# An antibody Fv against a Micrococcaceae VOC family protein

The target is a VOC family protein from Micrococcaceae, and the sequence shown may represent just one domain. The binder is an antibody Fv.

Target sequence: MGQVSIRYIVNDVDAAIGFYVGLLGFAEVMHPAPGFAMLSRGPLRLLLSAPGATDASGAPGGGGHALADGTLPTPGGWNRFSLQVEDVAAQAARLAAAGVVLRTGVINGVGGRQVLVEDPSGNLVELFEPALPEAAE

Starting Fv: VH: QVQLQQSGAELMKPGASVKISCKSTGYDFTDLVMEWIKQRPGHGLEWIGEIFPGFGMTNYNEKFKGKATFTADTSSNTAYMQLSSLTFEDSAVYYCARHSVEGGIRAMAYWGQGTSVTVSS VL: DIVMTQSPSSLSASLGGRVTITCKASQDIYMRLGWYQHRPGKGPRLLIHYGKELQPGIPSRFSGGGSGRDYSFNISNLEPEDIATYYCLQFYYSSTFGGGTKLEIK

The site centres on the strand carrying E28, V29 and M30 and the following loop, H31 to P34. Strand residues F36, M38 and R45 and helical D14 lie nearby. Binder residues carry the prefix H: (heavy) or L: (light), and target residues have none. Numbering is sequential along each chain rather than by an antibody scheme.

All structures and outcomes here are computed, and none has been measured. Each variant is built on and compared with the current lead, initially the starting Fv.

## The heavy chain along the central strand

H:M57V/H:G104K underperforms the starting Fv in silico. H:M57 in CDR-H2 lies against M30, F36 and M38, whereas valine only grazes the methionines and leaves F36. The lysine in CDR-H3 adds packing on A27. The shorter reach of valine is a plausible cost, although the mutations are not separated.

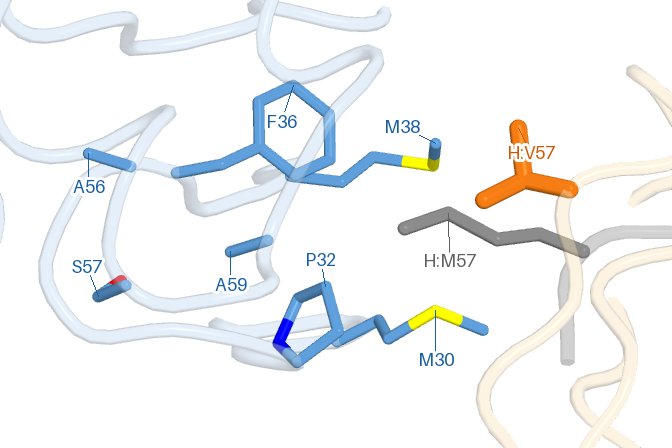
H:M57V near M30, F36 and M38, with the old side chain gray, the new one orange and target residues blue. Here and below, any dashes link polar atoms that lie close in one sampled model; the text goes by what most predictions agree on, which may be fewer bonds.

H:R106M performs about level with the current lead and is not kept. Methionine in CDR-H3 still rests against E28 but lacks the arginine's hydrogen bond to the V29 backbone. A salt bridge appears between L:R32 and E28, which may compensate.

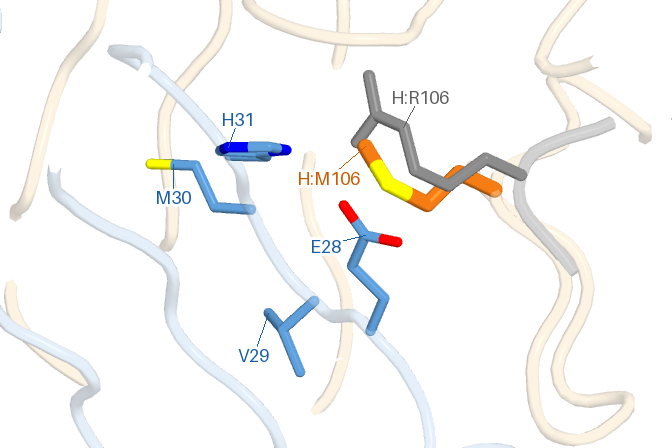
H:R106M beside E28, V29, M30 and H31.

With H:E50I, the Fv underperforms by a wide margin. The CDR-H2 glutamate packs against M30, and the isoleucine variant has no reliably placed complex. A hydrophobic residue might seem suited to a methionine neighbour, so that contact does not explain the result.

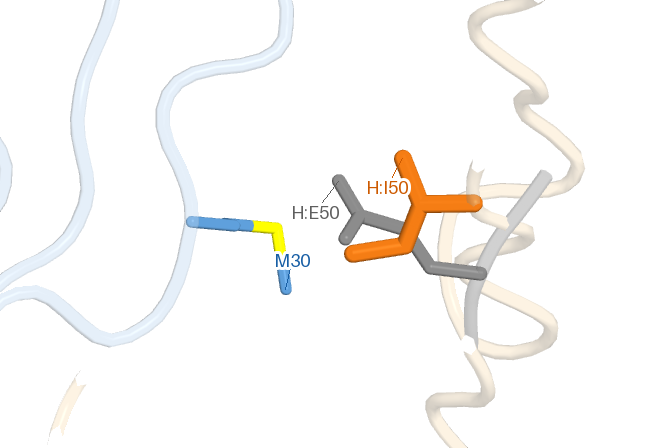
H:E50I next to M30.

## The light chain at D14, and CDR-H2

L:Y30N outperforms the starting Fv in silico and becomes the current lead. The CDR-L1 tyrosine only brushes D14, while asparagine hydrogen-bonds to it. L:Y92 gives up its own hydrogen bond to D14, and H:I105 gains packing on V21. A compact amide probably suits this carboxylate better from this position.

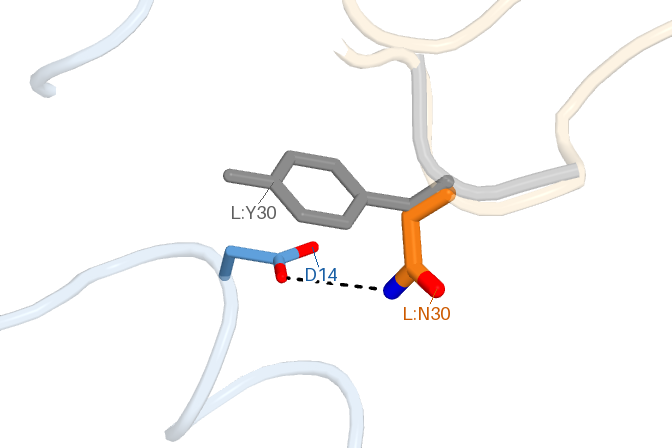
L:Y30N next to D14.

H:E50P/H:F55Y/L:Y92V underperforms severely, and its binding mode is uncertain. In the current lead, H:E50 meets M30, H:F55 covers M38 and R45, and L:Y92 lies against D14 with a backbone hydrogen bond to H31. Replacing H:E50 is already costly alone, making the proline a suspect, though the other mutations may contribute.

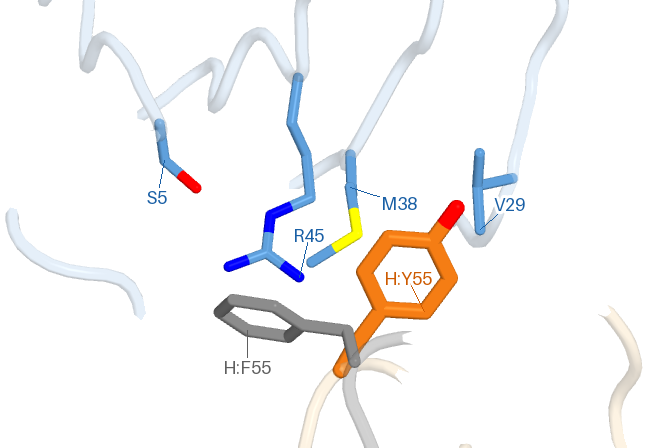
H:F55Y with S5, V29, M38 and R45.

## The heavy-chain loops around M30 and R45

H:V33L/H:V101I outperforms the current lead and takes its place. Position H:33 in CDR-H1 moves its packing from V29 to M30. H:I101 in CDR-H3 reaches A27 and V29, where valine has no stable contact.

The pose shifts, and H:R106 gains a backbone-to-backbone hydrogen bond with E28 and packing on M30. H:F52 trades V29 for M30, while H:E50 leaves M30 and H:N59 leaves P32. The larger aliphatic side chains may fill the space along the strand better, but neither can be credited alone.

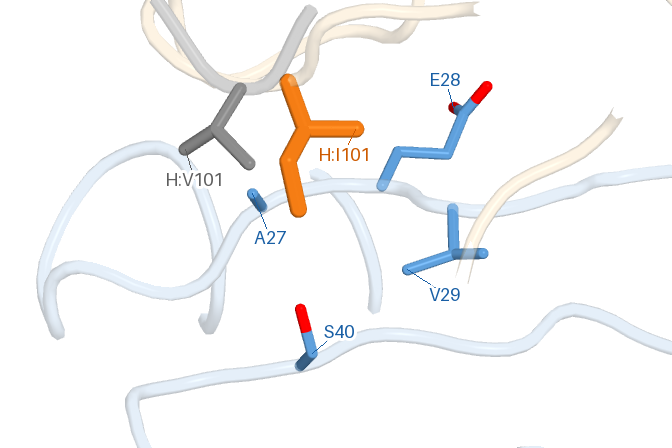
H:V101I near A27, E28 and V29, with the old binder superimposed on the new pose.

H:D31E/H:F55M/H:H99N also outperforms in silico, and all three mutations are carried forward. Glutamate in CDR-H1 preserves the salt bridge to R45. Methionine at H:55 keeps only R45 from the phenylalanine's contacts with M38, R45 and P60. Position H:99 has no lasting target contact before or after.

Nearby, H:F52 returns from M30 to V29, H:M57 gains F36 and H:N59 regains P32, while H:R106 leaves M30. The benefit may lie in this resettling of CDR-H2.

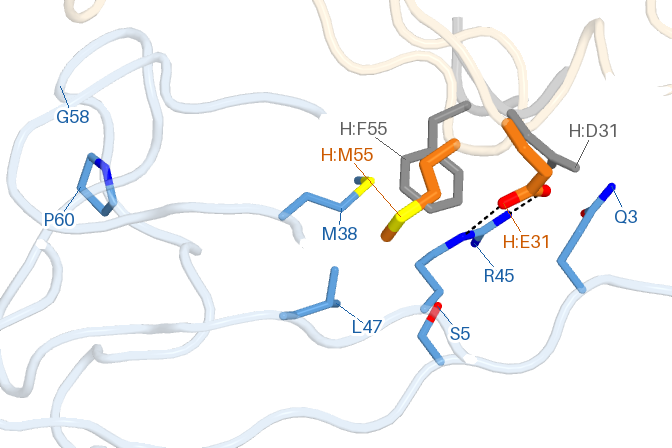
H:F55M and H:D31E near Q3, M38, R45 and P60.

H:E31Y/H:G54S/H:G104L underperforms heavily, with no dependable pose. Tyrosine cannot reproduce the salt bridge from H:E31 to R45. The variant also replaces H:G54, at the fringe of R45, and H:G104, whose backbone hydrogen-bonds to that of E28. Lost charge and restricted loop geometry are both possible causes.

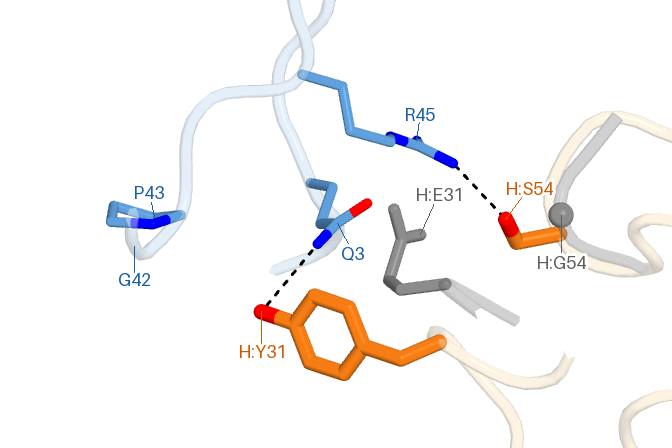
H:E31Y and H:G54S near Q3, G42, P43 and R45.

The single mutation H:L33D underperforms the current lead. Aspartate contacts V29 in place of M30. H:M55 picks up Q3, but the salt bridges from H:E31 to R45 and from L:R32 to E28 disappear. A carboxylate is probably a poor match for this nonpolar stretch of the strand.

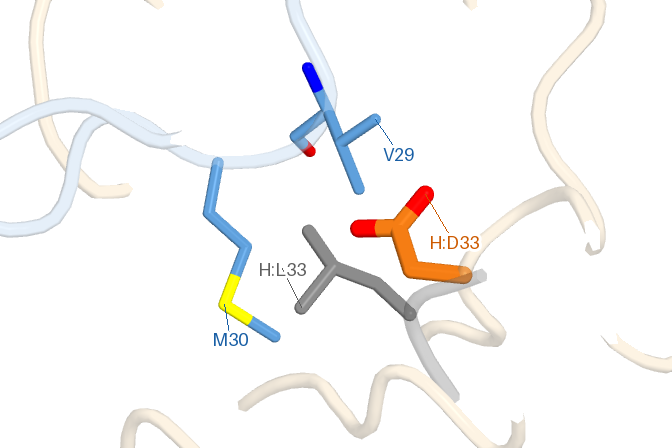
H:L33D beside V29 and M30.

For H:G54S/H:N59D, the in silico outcome is marked underperformance. Serine grazes Q3 instead of R45, aspartate retains the asparagine's packing on P32, and H:M55 gains M38. The losses lie outside CDR-H2: H:I101 leaves A27, and E28 loses its backbone bond with H:G104 and its salt bridge with L:R32. This suggests that a change in one loop can unsettle others.

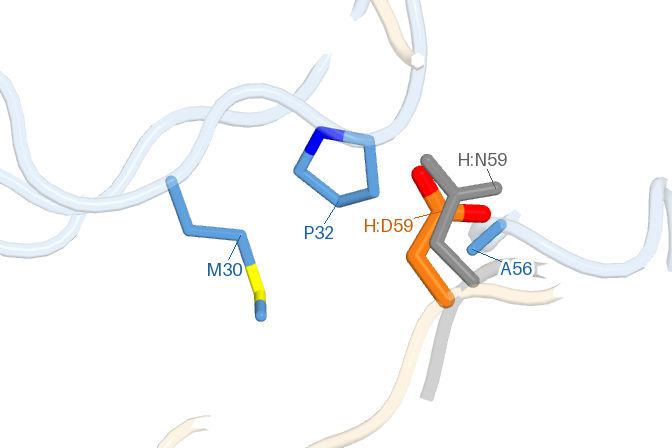
H:N59D near M30, P32 and A56.

H:T30D/H:L33R/L:R32W greatly underperforms, and the complex can no longer be placed with confidence. H:T30 is peripheral to R45, but H:L33 packs on M30 and L:R32 pairs with E28. Putting a charge beside the methionine could be costly, in keeping with H:L33D, as could removing one beside the glutamate.

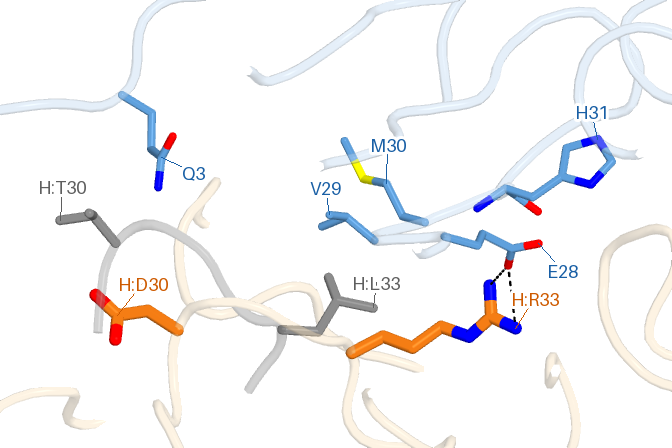
H:L33R and H:T30D with Q3, E28, V29, M30 and H31.

## CDR-H2 and the CDR3 loops

H:M55I/H:R106M underperforms by a large margin. Isoleucine only skims M38 and R45, losing the methionine's packing on R45. H:R106 by now packs on V29 and holds E28 through a salt bridge and a backbone hydrogen bond, while its replacement makes no persistent contact.

The H:E31 salt bridge, the H:I101 contact with A27 and the H:G104 backbone bond also go. H:R106M is neutral in the starting Fv, so either the arginine matters more in the shifted pose or H:M55I bears much of the cost.

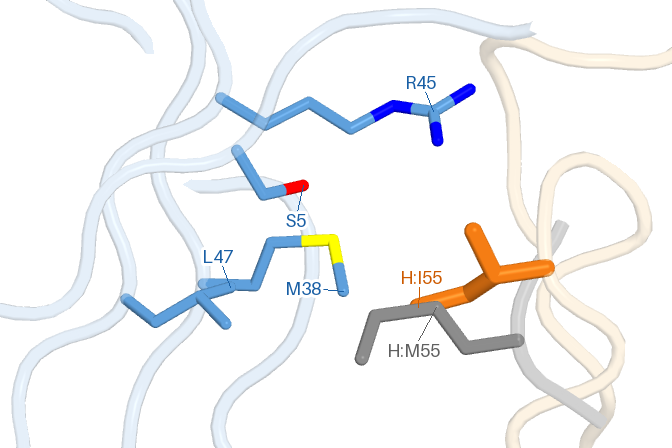
H:M55I near S5, M38, R45 and L47.

H:G54A/H:T58I underperforms in silico. Both positions remain marginal, with H:54 near R45 and H:58 brushing S57 instead of M30. Yet CDR-H3 loses the H:I101 contact with A27, the H:G104 backbone bond and the H:R106 salt bridge to E28. Each replacement of H:G54 accompanies a decline, hinting that the loop needs glycine, though none is tested alone.

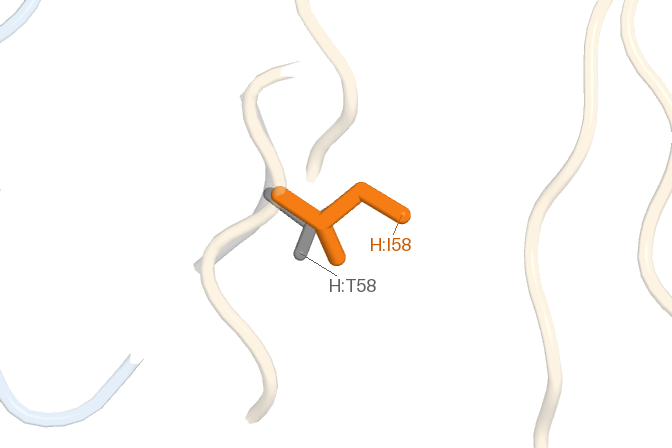
H:T58I, with no target residue close enough to be drawn.

H:L33G/H:R106P underperforms sharply. Glycine has no side chain to replace the leucine on M30. Proline touches E28 but loses the salt bridge, the backbone hydrogen bond and the packing on V29. Its lack of both a charge and a backbone NH probably makes it a poor partner for this strand.

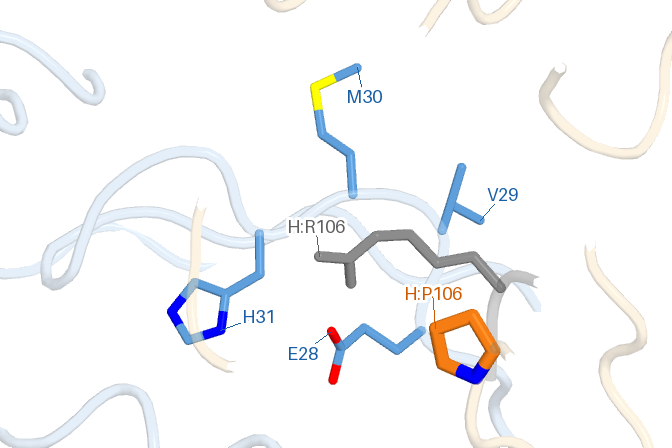
H:R106P beside E28, V29, M30 and H31.

H:A107V/L:F91Y/L:Y92H outperforms the current lead in silico and succeeds it. Neither H:107 nor L:91 steadily contacts the target, before or after. Histidine in CDR-L3 keeps the tyrosine's hydrogen bond to D14, present again at this stage, and gives up packing there while gaining a backbone hydrogen bond to H31.

Packing also appears for H:M55 on M38, H:I105 on V21 and H:R106 on E28, while the L:R32 salt bridge is lost. Histidine may fit better between D14 and H31, but indirect effects of the other mutations cannot be excluded.

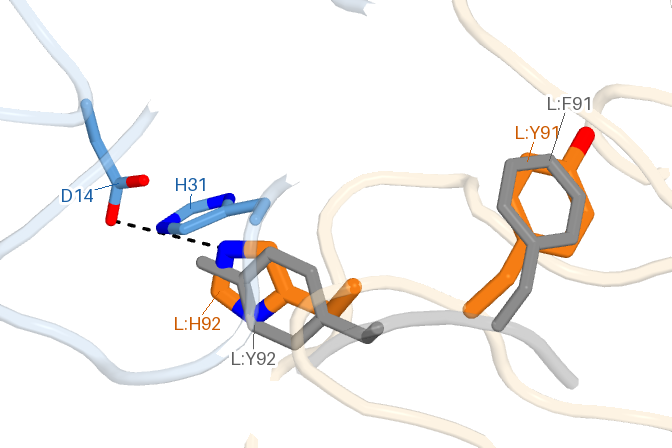
L:Y92H and L:F91Y near D14 and H31.

H:F52W/H:M55W/H:R106K underperforms substantially. H:W52 keeps the phenylalanine's contacts with V29, M38 and R45. H:W55 stays on R45 but exchanges M38 for packing and a hydrogen bond with Q3. Lysine retains the backbone bond to E28 without the arginine's salt bridge or packing.

L:R32 pairs with E28 and L:Y93 hydrogen-bonds to D14, but H:E31 loses R45, H:M57 loses M30 and H:I105 loses V21. Crowding by the tryptophans and the loss of the guanidinium group may both contribute.

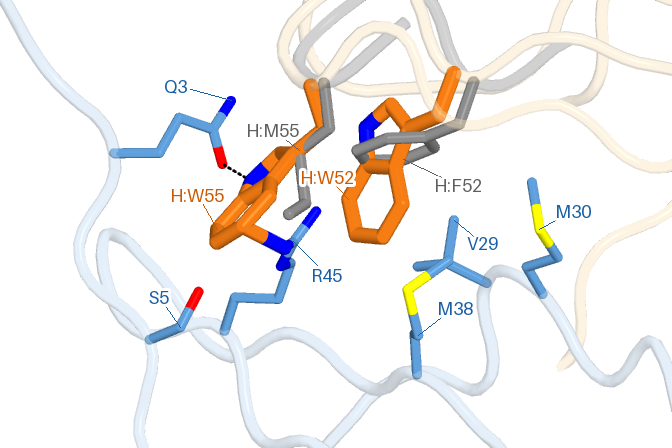
H:F52W and H:M55W near Q3, V29, M30, M38 and R45.

## The assembled interface

The best design combines H:D31E/H:V33L/H:F55M/H:H99N/H:V101I/H:A107V with L:Y30N/L:F91Y/L:Y92H. It far outperforms the starting Fv in silico, and its interface is predicted with confidence.

Final Fv: VH: QVQLQQSGAELMKPGASVKISCKSTGYDFTELLMEWIKQRPGHGLEWIGEIFPGMGMTNYNEKFKGKATFTADTSSNTAYMQLSSLTFEDSAVYYCARNSIEGGIRVMAYWGQGTSVTVSS VL: DIVMTQSPSSLSASLGGRVTITCKASQDINMRLGWYQHRPGKGPRLLIHYGKELQPGIPSRFSGGGSGRDYSFNISNLEPEDIATYYCLQYHYSSTFGGGTKLEIK

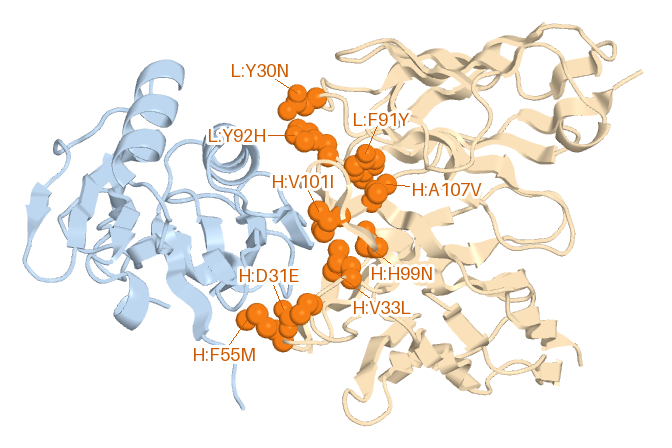
The whole final complex, with the target pale blue, the binder pale orange and side chains that differ from the start as orange spheres.

## What this target wants from a binder

The predictions favor hydrophobic cover over the central strand and its neighbours. H:L33 meets M30, H:F52 spans V29, M38 and R45, and flexible methionines at H:55 and H:57 share M38 while reaching R45 and M30/F36, respectively. Isoleucines at H:101 and H:105 extend this cover to A27 and V21.

Complementary polar groups surround that core. The modelled interface pairs an acid at H:31 with R45 and arginine at H:106 with E28, whose backbone also bonds to H:G104 and H:R106. In the light chain, a small amide is favored at L:30. L:H92 links D14 and H31, aromatic L:Y93 lies over H31, A33 and P34, and L:S94 hydrogen-bonds to the backbone of H31 and P32.

The clearest changes to avoid, each tested alone, are aspartate at H:33 and isoleucine in place of H:E50. Combined mutations give weaker grounds for caution about replacing H:G54, shortening H:M57, putting tryptophans at H:52 and H:55, or giving up H:E31 or H:R106 in the final pose. Residues with little direct contact also deserve care, since predicted gains and losses often coincide with changes in other loops.